# A helical minibinder against the loops of a viral tail protein

A surface made mostly of loops poses an awkward chemical problem. This site on a tail protein from a viral metagenome presented small side chains, exposed backbone and scattered basic residues, and any polar group covered by a binder would have to give up its water.

Target sequence: MKNIFSMDGVPGTTFTMTSTNASQALTAASLLSANGNRAIAALITCETNDVKFVFGTTPVSSGLGHVLGIGASIMINNSAGLKSFRFISSTADAHGVLQITPFFEPGR

Starting binder, 88 residues: SKELRKIREEFRKFFSENFESIKDEAFLERIRNFLRKNLPEKFSDLIEELYQNLKDLAKKAKEGLSLEIVRSAAKDVIDDHFDLLEAQ

A model of the two together, with the target as the first chain:
């Protein structure tokens, strides 16, 4: 199995976001390096409660979206994916916590 | 919609013309008020998200990130949110 993760970038600061009953994108400022470069990837792990996510549109609790289950991780491997990622609590009022580590190009 | 496109262009002009004040809390409040006044209440969650993202970028400017970078990132955030609004 090819480890694309380790060859693509240097990890930045891990940050958290808590899902709500409303759709959210990842915090734009948290996807910038200290030098202002945009993240090229992110590792996202879900805790506490399931979260639903989509790309390029609006997720719906108990509706549209992929389920990211408690303890599951996804890797988003491009800037466009990070920009278009949106998430919401999978079930209304049952909020999940995302742990998000962005990755940046080396030497940037 | 035609009206959302008009609001988008008015906001872009307002933001661009006043961007030198991005570090000023008064300007951030003007941004929030502009969006709330001009966009339907049904978009209140997206309005607040846009505002908070711009506020977070303004904080990066206060911390020393170049205004050129902050302007570029803010433009992307604004475009992404209006693209989503117009798709509703």
């Amino acid at each position: 199995m090819k480890n694309i993760f380790s060859m693509d970038g240097v990890p930045g600061t891990t940050f958290t976001m808590t899902s709500t009953n409303a759709s959210q994108a990842l915090t734009a400022a948290s996807l910038l390096s200290a030098n202002g470069n945009r993240a090229i990837a992110a590792l996202i792990t879900c805790e506490t409660n399931d979260v639903k996510f989509v790309f390029g549109t609006t997720p719906v609790s108990s509706g549209l979206g992929h389920v990211l289950g408690i303890g599951a991780s996804i890797m988003i491997n491009n800037s466009a994916g990070l920009k278009s990622f949106r998430f919401i609590s999978s079930t209304a009022d049952a909020h999940g916590v995302l742990q998000i580590t962005p990755f940046f190009e080396p030497g940037r | 919609s035609k009206e959302l496109r008009k609001i988008r262009e008015e906001f872009r002009k307002f933001f661009s013309e006043n961007f030198e004040s991005i570090k000023d809390e008064a300007f951030l409040e003007r941004i929030r008020n502009f969006l709330r006044k001009n966009l339907p209440e049904k978009f209140s969650d997206l309005i607040e998200e846009l505002y908070q993202n711009l506020k977070d970028l303004a904080k990066k400017a206060k911390e020393g990130l170049s205004l050129e970078i902050v302007r570029s990132a803010a433009k992307d955030v604004i475009d992404d949110h209006f693209d989503l609004l117009e798709a509703q």

All structures and binding outcomes here came from computed predictions, and none was measured.

## Helix 3 along the target's loop

The first mutant had valine in place of binder Glu49, which lay against target Gln24, hydrogen-bonded to the Ala25 backbone and formed a salt bridge with Arg86. Following this mutation, the complex was predicted to be far less stable. Valine found no lasting partner, and binder Asp45, Asn53 and Asp80 also lost contacts, suggesting that the carboxylate had anchored more than its own surroundings.

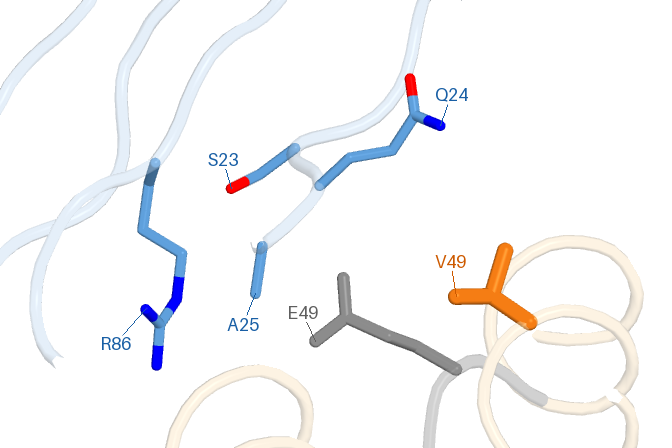
Binder Glu49 (old side chain, gray) and valine (new, orange), with target Ser23, Gln24, Ala25 and Arg86 (blue). Dashes in these pictures mark polar contacts in a single prediction; a bond that most other predictions lack is treated as absent in the text.

Next came asparagine in place of the same Glu49. Swapped into the starting design, it severely impaired modelled binding. It touched target Gln24 but made neither the backbone hydrogen bond nor the salt bridge, while binder Asp80 switched from target Lys83 to Arg86. A neutral amide apparently could not stand in for the acid.

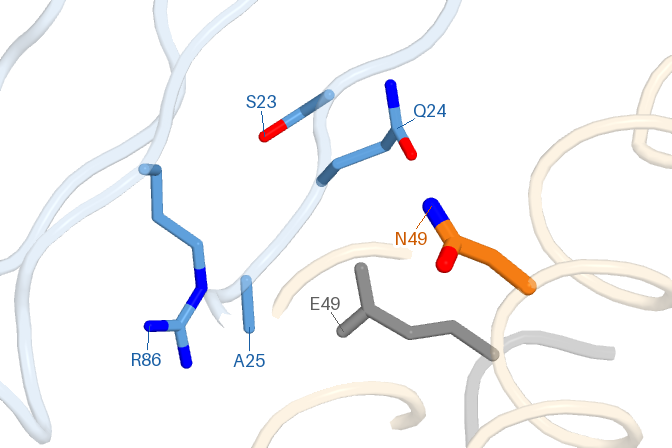
Asparagine in place of Glu49, with target Ser23, Gln24, Ala25 and Arg86.

Tyrosine was put in place of binder Lys60, which rested on target Ala29. As far as predicted binding went, this was highly detrimental. Tyrosine kept that packing and added a hydrogen bond to the Ala29 backbone, so the contacts did not explain the loss.

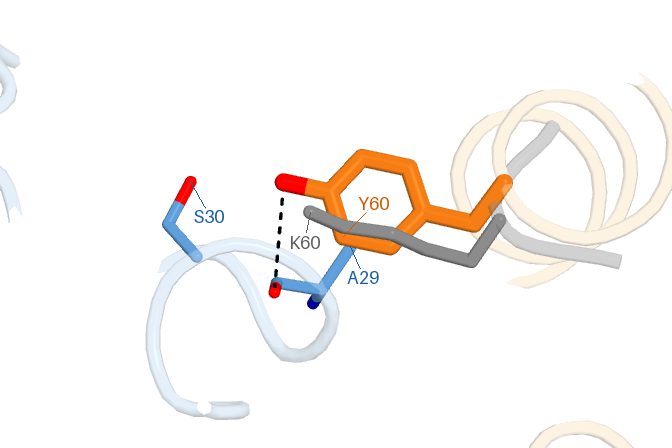
Tyrosine in place of Lys60, with target Ala29 and Ser30.

## Helix 4 opposite target Gly36

Binder Ile69 sat against target Gly36. Alanine in its place was expected to raise affinity, and this mutant became the best design so far. Ala69 still met Gly36, while binder Leu65 gained contact with target Asn35, and binder Ala73 with target Leu32. The smaller side chain probably let the helix settle closer to the loop.

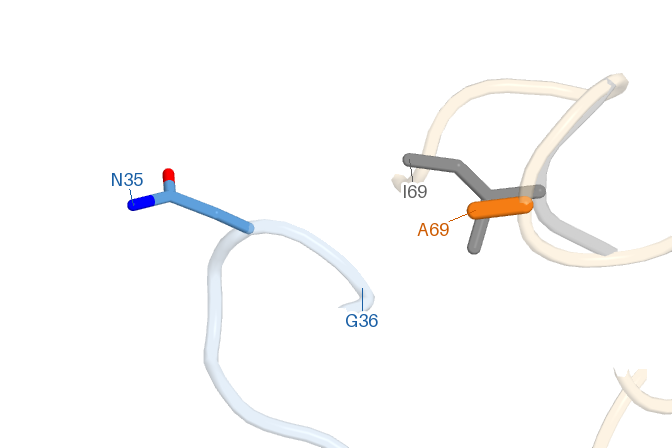
Alanine in place of Ile69, with target Asn35 and Gly36.

## The polar face of helix 3

With Ala69 carried forward, asparagine was tried in place of binder Asp45, a neighbour of target Ala22. Given this mutation, the binder was predicted to bind about as well as before, and Asp45 stayed. Asparagine made the same contact, which seemed not to depend on charge.

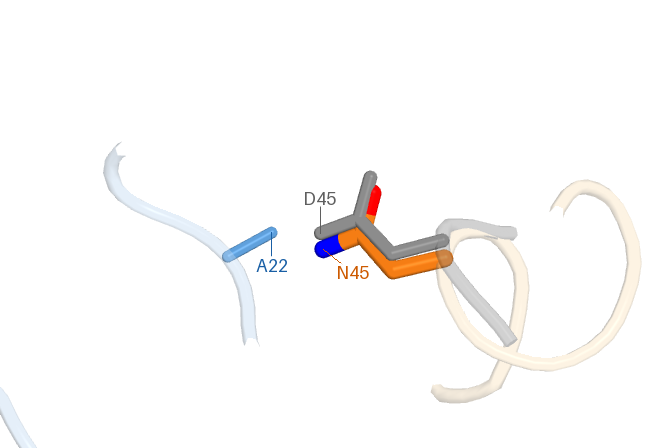
Asparagine in place of Asp45, with target Ala22.

Binder Asn53 hydrogen-bonded to the backbone of target Ala28. The computed call for tryptophan in its place was that binding went sharply down. The complex could not be modelled reliably, leaving no contacts to interpret, though the large ring may have been too bulky so near the target's backbone.

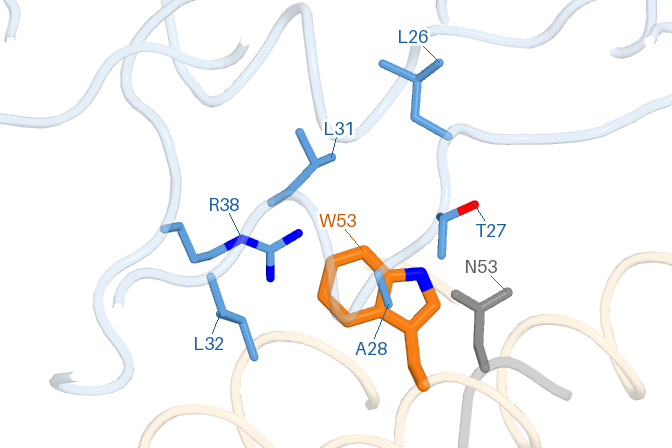
Tryptophan in place of Asn53, with target Leu26, Thr27, Ala28 and nearby residues.

Histidine then went in place of binder Glu49, the partner of target Gln24, Ala25 and Arg86. After this mutation, the modelled complex was much less stable. Histidine kept only Gln24, and binder Ser72, Ala73 and Leu84 lost contacts. New pairings of binder Asp56 with target Thr27 and binder Asp80 with target Arg86 apparently could not make up for the missing carboxylate.

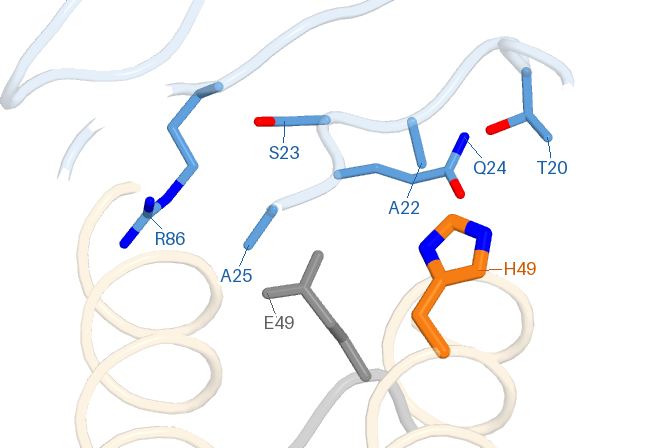
Histidine in place of Glu49, with target residues including Gln24, Ala25 and Arg86.

## Nonpolar contacts at target Gly36 and Ala29

Glycine in place of binder Ala69 removed the methyl group facing target Gly36. Introduced into the best design so far, it impaired predicted binding. Gly69 only grazed target Leu32 and Gly36, and binder Leu65 shifted from target Asn35 to Leu32 and Ala34. The methyl probably supplied useful packing, and glycine may also have loosened the helix.

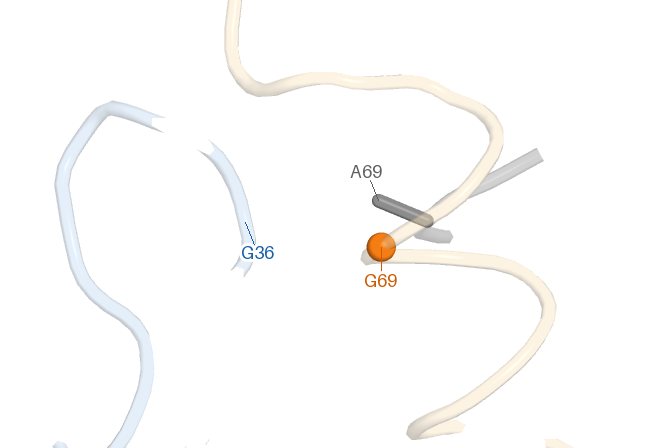
Glycine in place of Ala69, with target Gly36.

Lysine was put in place of binder Leu57, which leaned on target Ala29. For computed binding, the mutation was strongly detrimental. No trustworthy arrangement of the complex emerged, but burying a charge against a nonpolar patch was a plausible cost.

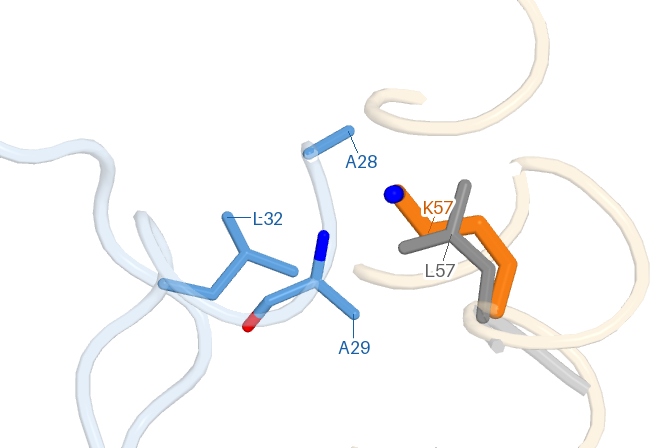
Lysine in place of Leu57, laid onto the earlier design's pose, with target Ala28, Ala29 and Leu32.

Alanine in place of the same Leu57 offered target Ala29 a smaller nonpolar partner. It was expected to lower affinity greatly. Alanine scarcely reached Ala29, and binder Leu65 and Ser72 lost contacts, although binder Asp56 picked up target Thr27 and Ser30. The position seemed to need leucine's reach as well as its hydrophobicity.

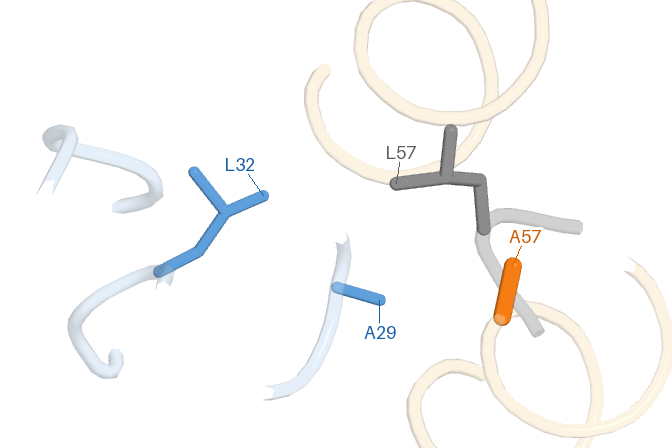
Alanine in place of Leu57, with target Ala29 and Leu32.

## The stretch from target Ala22 to Ala28

Tyrosine was tried in place of binder Asp45, beside target Ala22. With this ring, the binder was predicted to bind much as before, and the mutation was not kept. Tyrosine covered target Ala22 and Ser23, while binder Ala69 lost touch with target Gly36. Extra surface at this edge appeared to bring no net benefit.

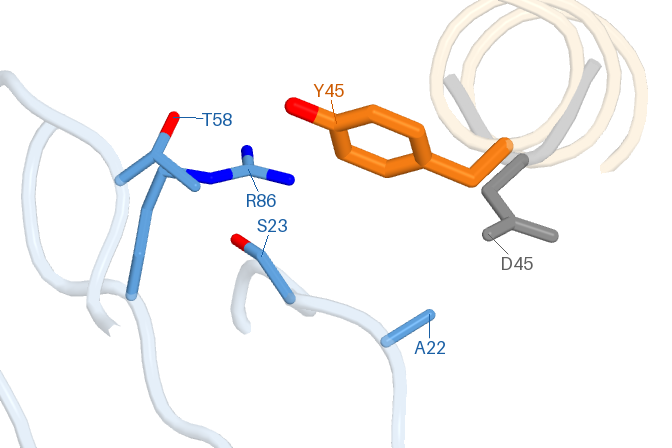
Tyrosine in place of Asp45, with target Ala22, Ser23, Thr58 and Arg86.

Glutamine in place of binder Asn53 lengthened the side chain that bonded to the target's Ala28 backbone. Here the prediction was that binding went up, and the best design so far now carried Gln53 and Ala69. Glutamine hydrogen-bonded to the backbone of target Leu26 and Ala28 and lay against Thr27. Binder Asp56 also reached target Thr27, and binder Leu65 met target Leu32. An amide can both donate and accept hydrogen bonds, and the added methylene probably positioned it better along the exposed backbone.

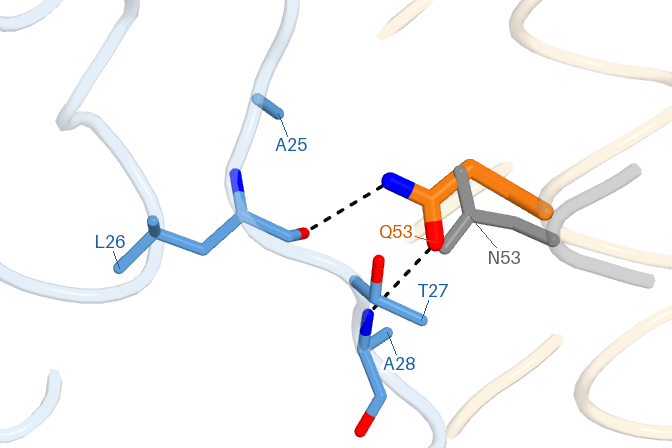
Glutamine in place of Asn53, with target Ala25, Leu26, Thr27 and Ala28.

## The flanks near target Arg38 and Arg86

Glutamine went in place of binder Ser72, which hydrogen-bonded to target Arg38 through backbone and side chain. Following the mutation, the computed complex was about equally stable, so serine remained. Gln72 merely brushed Arg38, implying that those bonds contributed little.

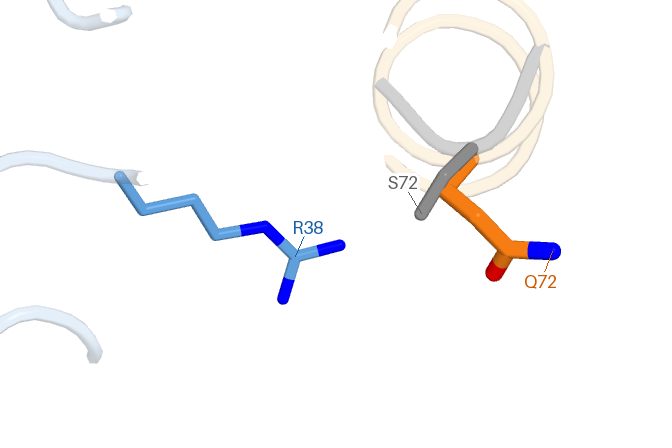
Glutamine in place of Ser72, with target Arg38.

Binder Leu46 made only glancing contact with target Arg86. Swapped into the best design so far, tyrosine in its place did not appreciably alter predicted binding and was set aside. It formed a hydrogen bond to target Thr58, perhaps worth no more than the bonds to water it replaced.

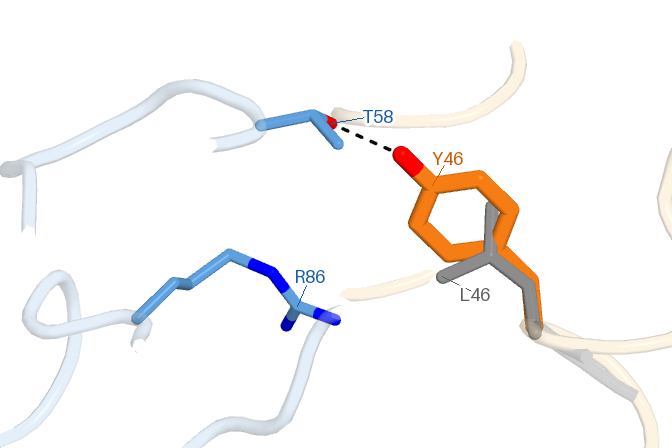
Tyrosine in place of Leu46, with target Thr58 and Arg86.

Tyrosine in place of binder Asp45, which still touched target Ala22, was tried again with Gln53 present. As far as modelled binding went, it was neutral, and aspartate stayed. Tyrosine met only Ala22, and binder Leu65 slipped off target Leu32. Position 45 again looked tolerant.

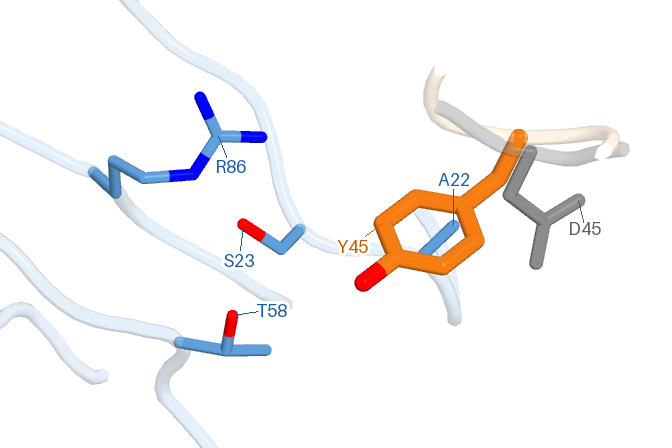
Tyrosine in place of Asp45, shown beside target Ala22, Ser23, Thr58 and Arg86.

Glutamate in place of binder Ser72 put an acid where the hydroxyl had bonded to target Arg38. It was expected to leave affinity essentially intact and was not adopted. Only the backbone hydrogen bond remained, with no salt bridge, possibly because binder Asp76 already paired with that arginine.

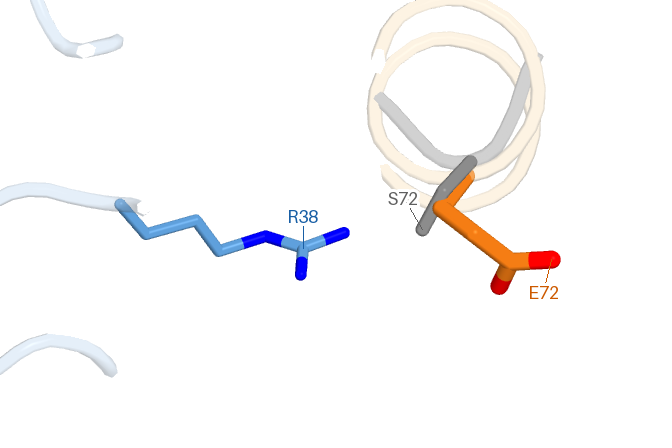
Glutamate in place of Ser72, with target Arg38.

## Helix 3 opposite target Gln24 and Ala29

Leucine was put in place of binder Glu49, which engaged target Gln24, Ala25 and Arg86. Given leucine, the binder was predicted to bind far worse. Packing against Gln24 survived, but the polar bonds disappeared and binder Leu84 left target Thr57. Similar bulk without the charge appeared insufficient.

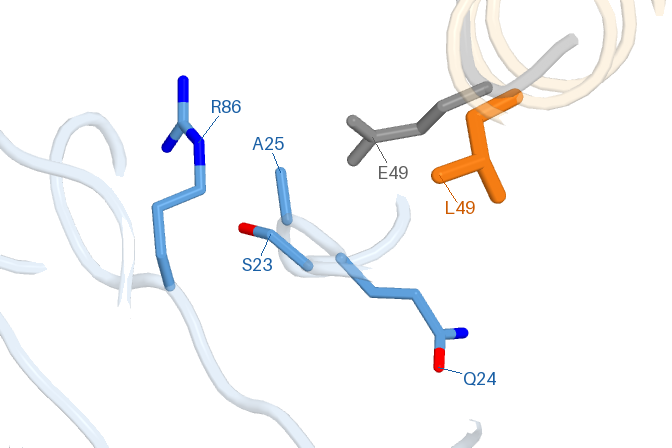
Leucine in place of Glu49, with target Ser23, Gln24, Ala25 and Arg86.

Threonine went in place of binder Lys60, against target Ala29. The computed call was that binding stayed roughly flat, and lysine was retained. Threonine preserved the contact, and binder Leu65 added target Ala34. Lysine's charge therefore seemed dispensable, and tyrosine's earlier penalty may have reflected its bulk.

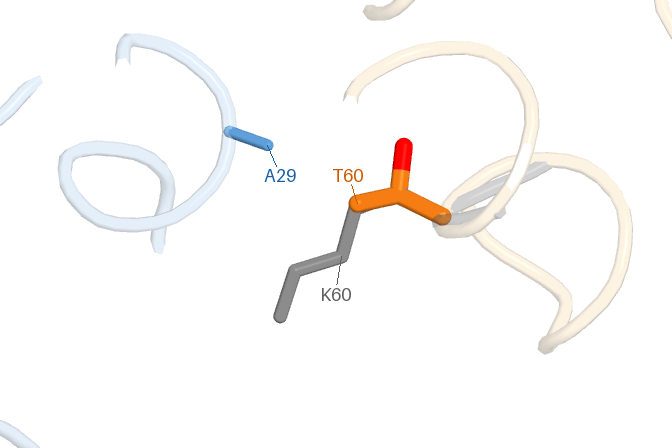
Threonine in place of Lys60, with target Ala29.

Aspartate in place of binder Glu49 shortened the side chain facing target Gln24, Ala25 and Arg86. Following this mutation, the predicted complex was about as stable as before, so glutamate stayed. Aspartate reproduced the packing, backbone hydrogen bond and salt bridge, and binder Gln53 gained a bond to the target's Ala25 backbone. The carboxylate seemed to matter more than the length of its stalk.

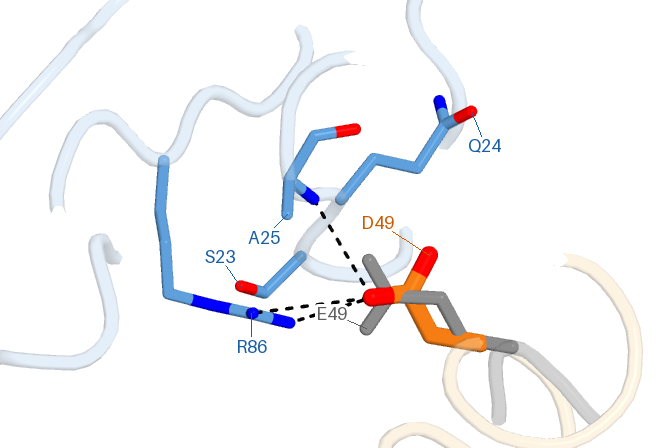
Aspartate in place of Glu49, with target Ser23, Gln24, Ala25 and Arg86.

## The whole interface

The best design overall had glutamine in place of Asn53 and alanine in place of Ile69. Its interface was modelled with confidence, and it was predicted to bind far better than the starting design.

Final sequence: SKELRKIREEFRKFFSENFESIKDEAFLERIRNFLRKNLPEKFSDLIEELYQQLKDLAKKAKEGLSLEAVRSAAKDVIDDHFDLLEAQ

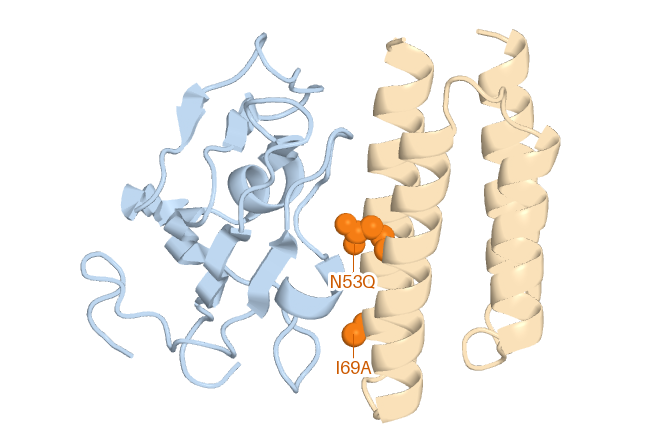
The final complex, with the target pale blue, the binder pale orange, and binder Gln53 and Ala69 as orange spheres.

Binder Asp76 and Asp80 formed salt bridges with target Arg38 and Lys83 respectively, and binder Leu84 rested on target Thr57 and Arg86, but these were never mutated and their importance remained untested. Binder positions 45, 46 and 72 tolerated the substitutions tried without benefiting.

The predictions favored an interface carried by an acid at binder position 49 for the target's Arg86 and Ala25 backbone, glutamine at 53 for its Leu26 and Ala28 backbone, leucine at 57 against its Ala29, and alanine at 69 against its Gly36. They argued against removing the carboxylate at 49, placing large aromatic rings at 53 or 60, charging or shrinking Leu57, and trimming position 69 all the way to glycine.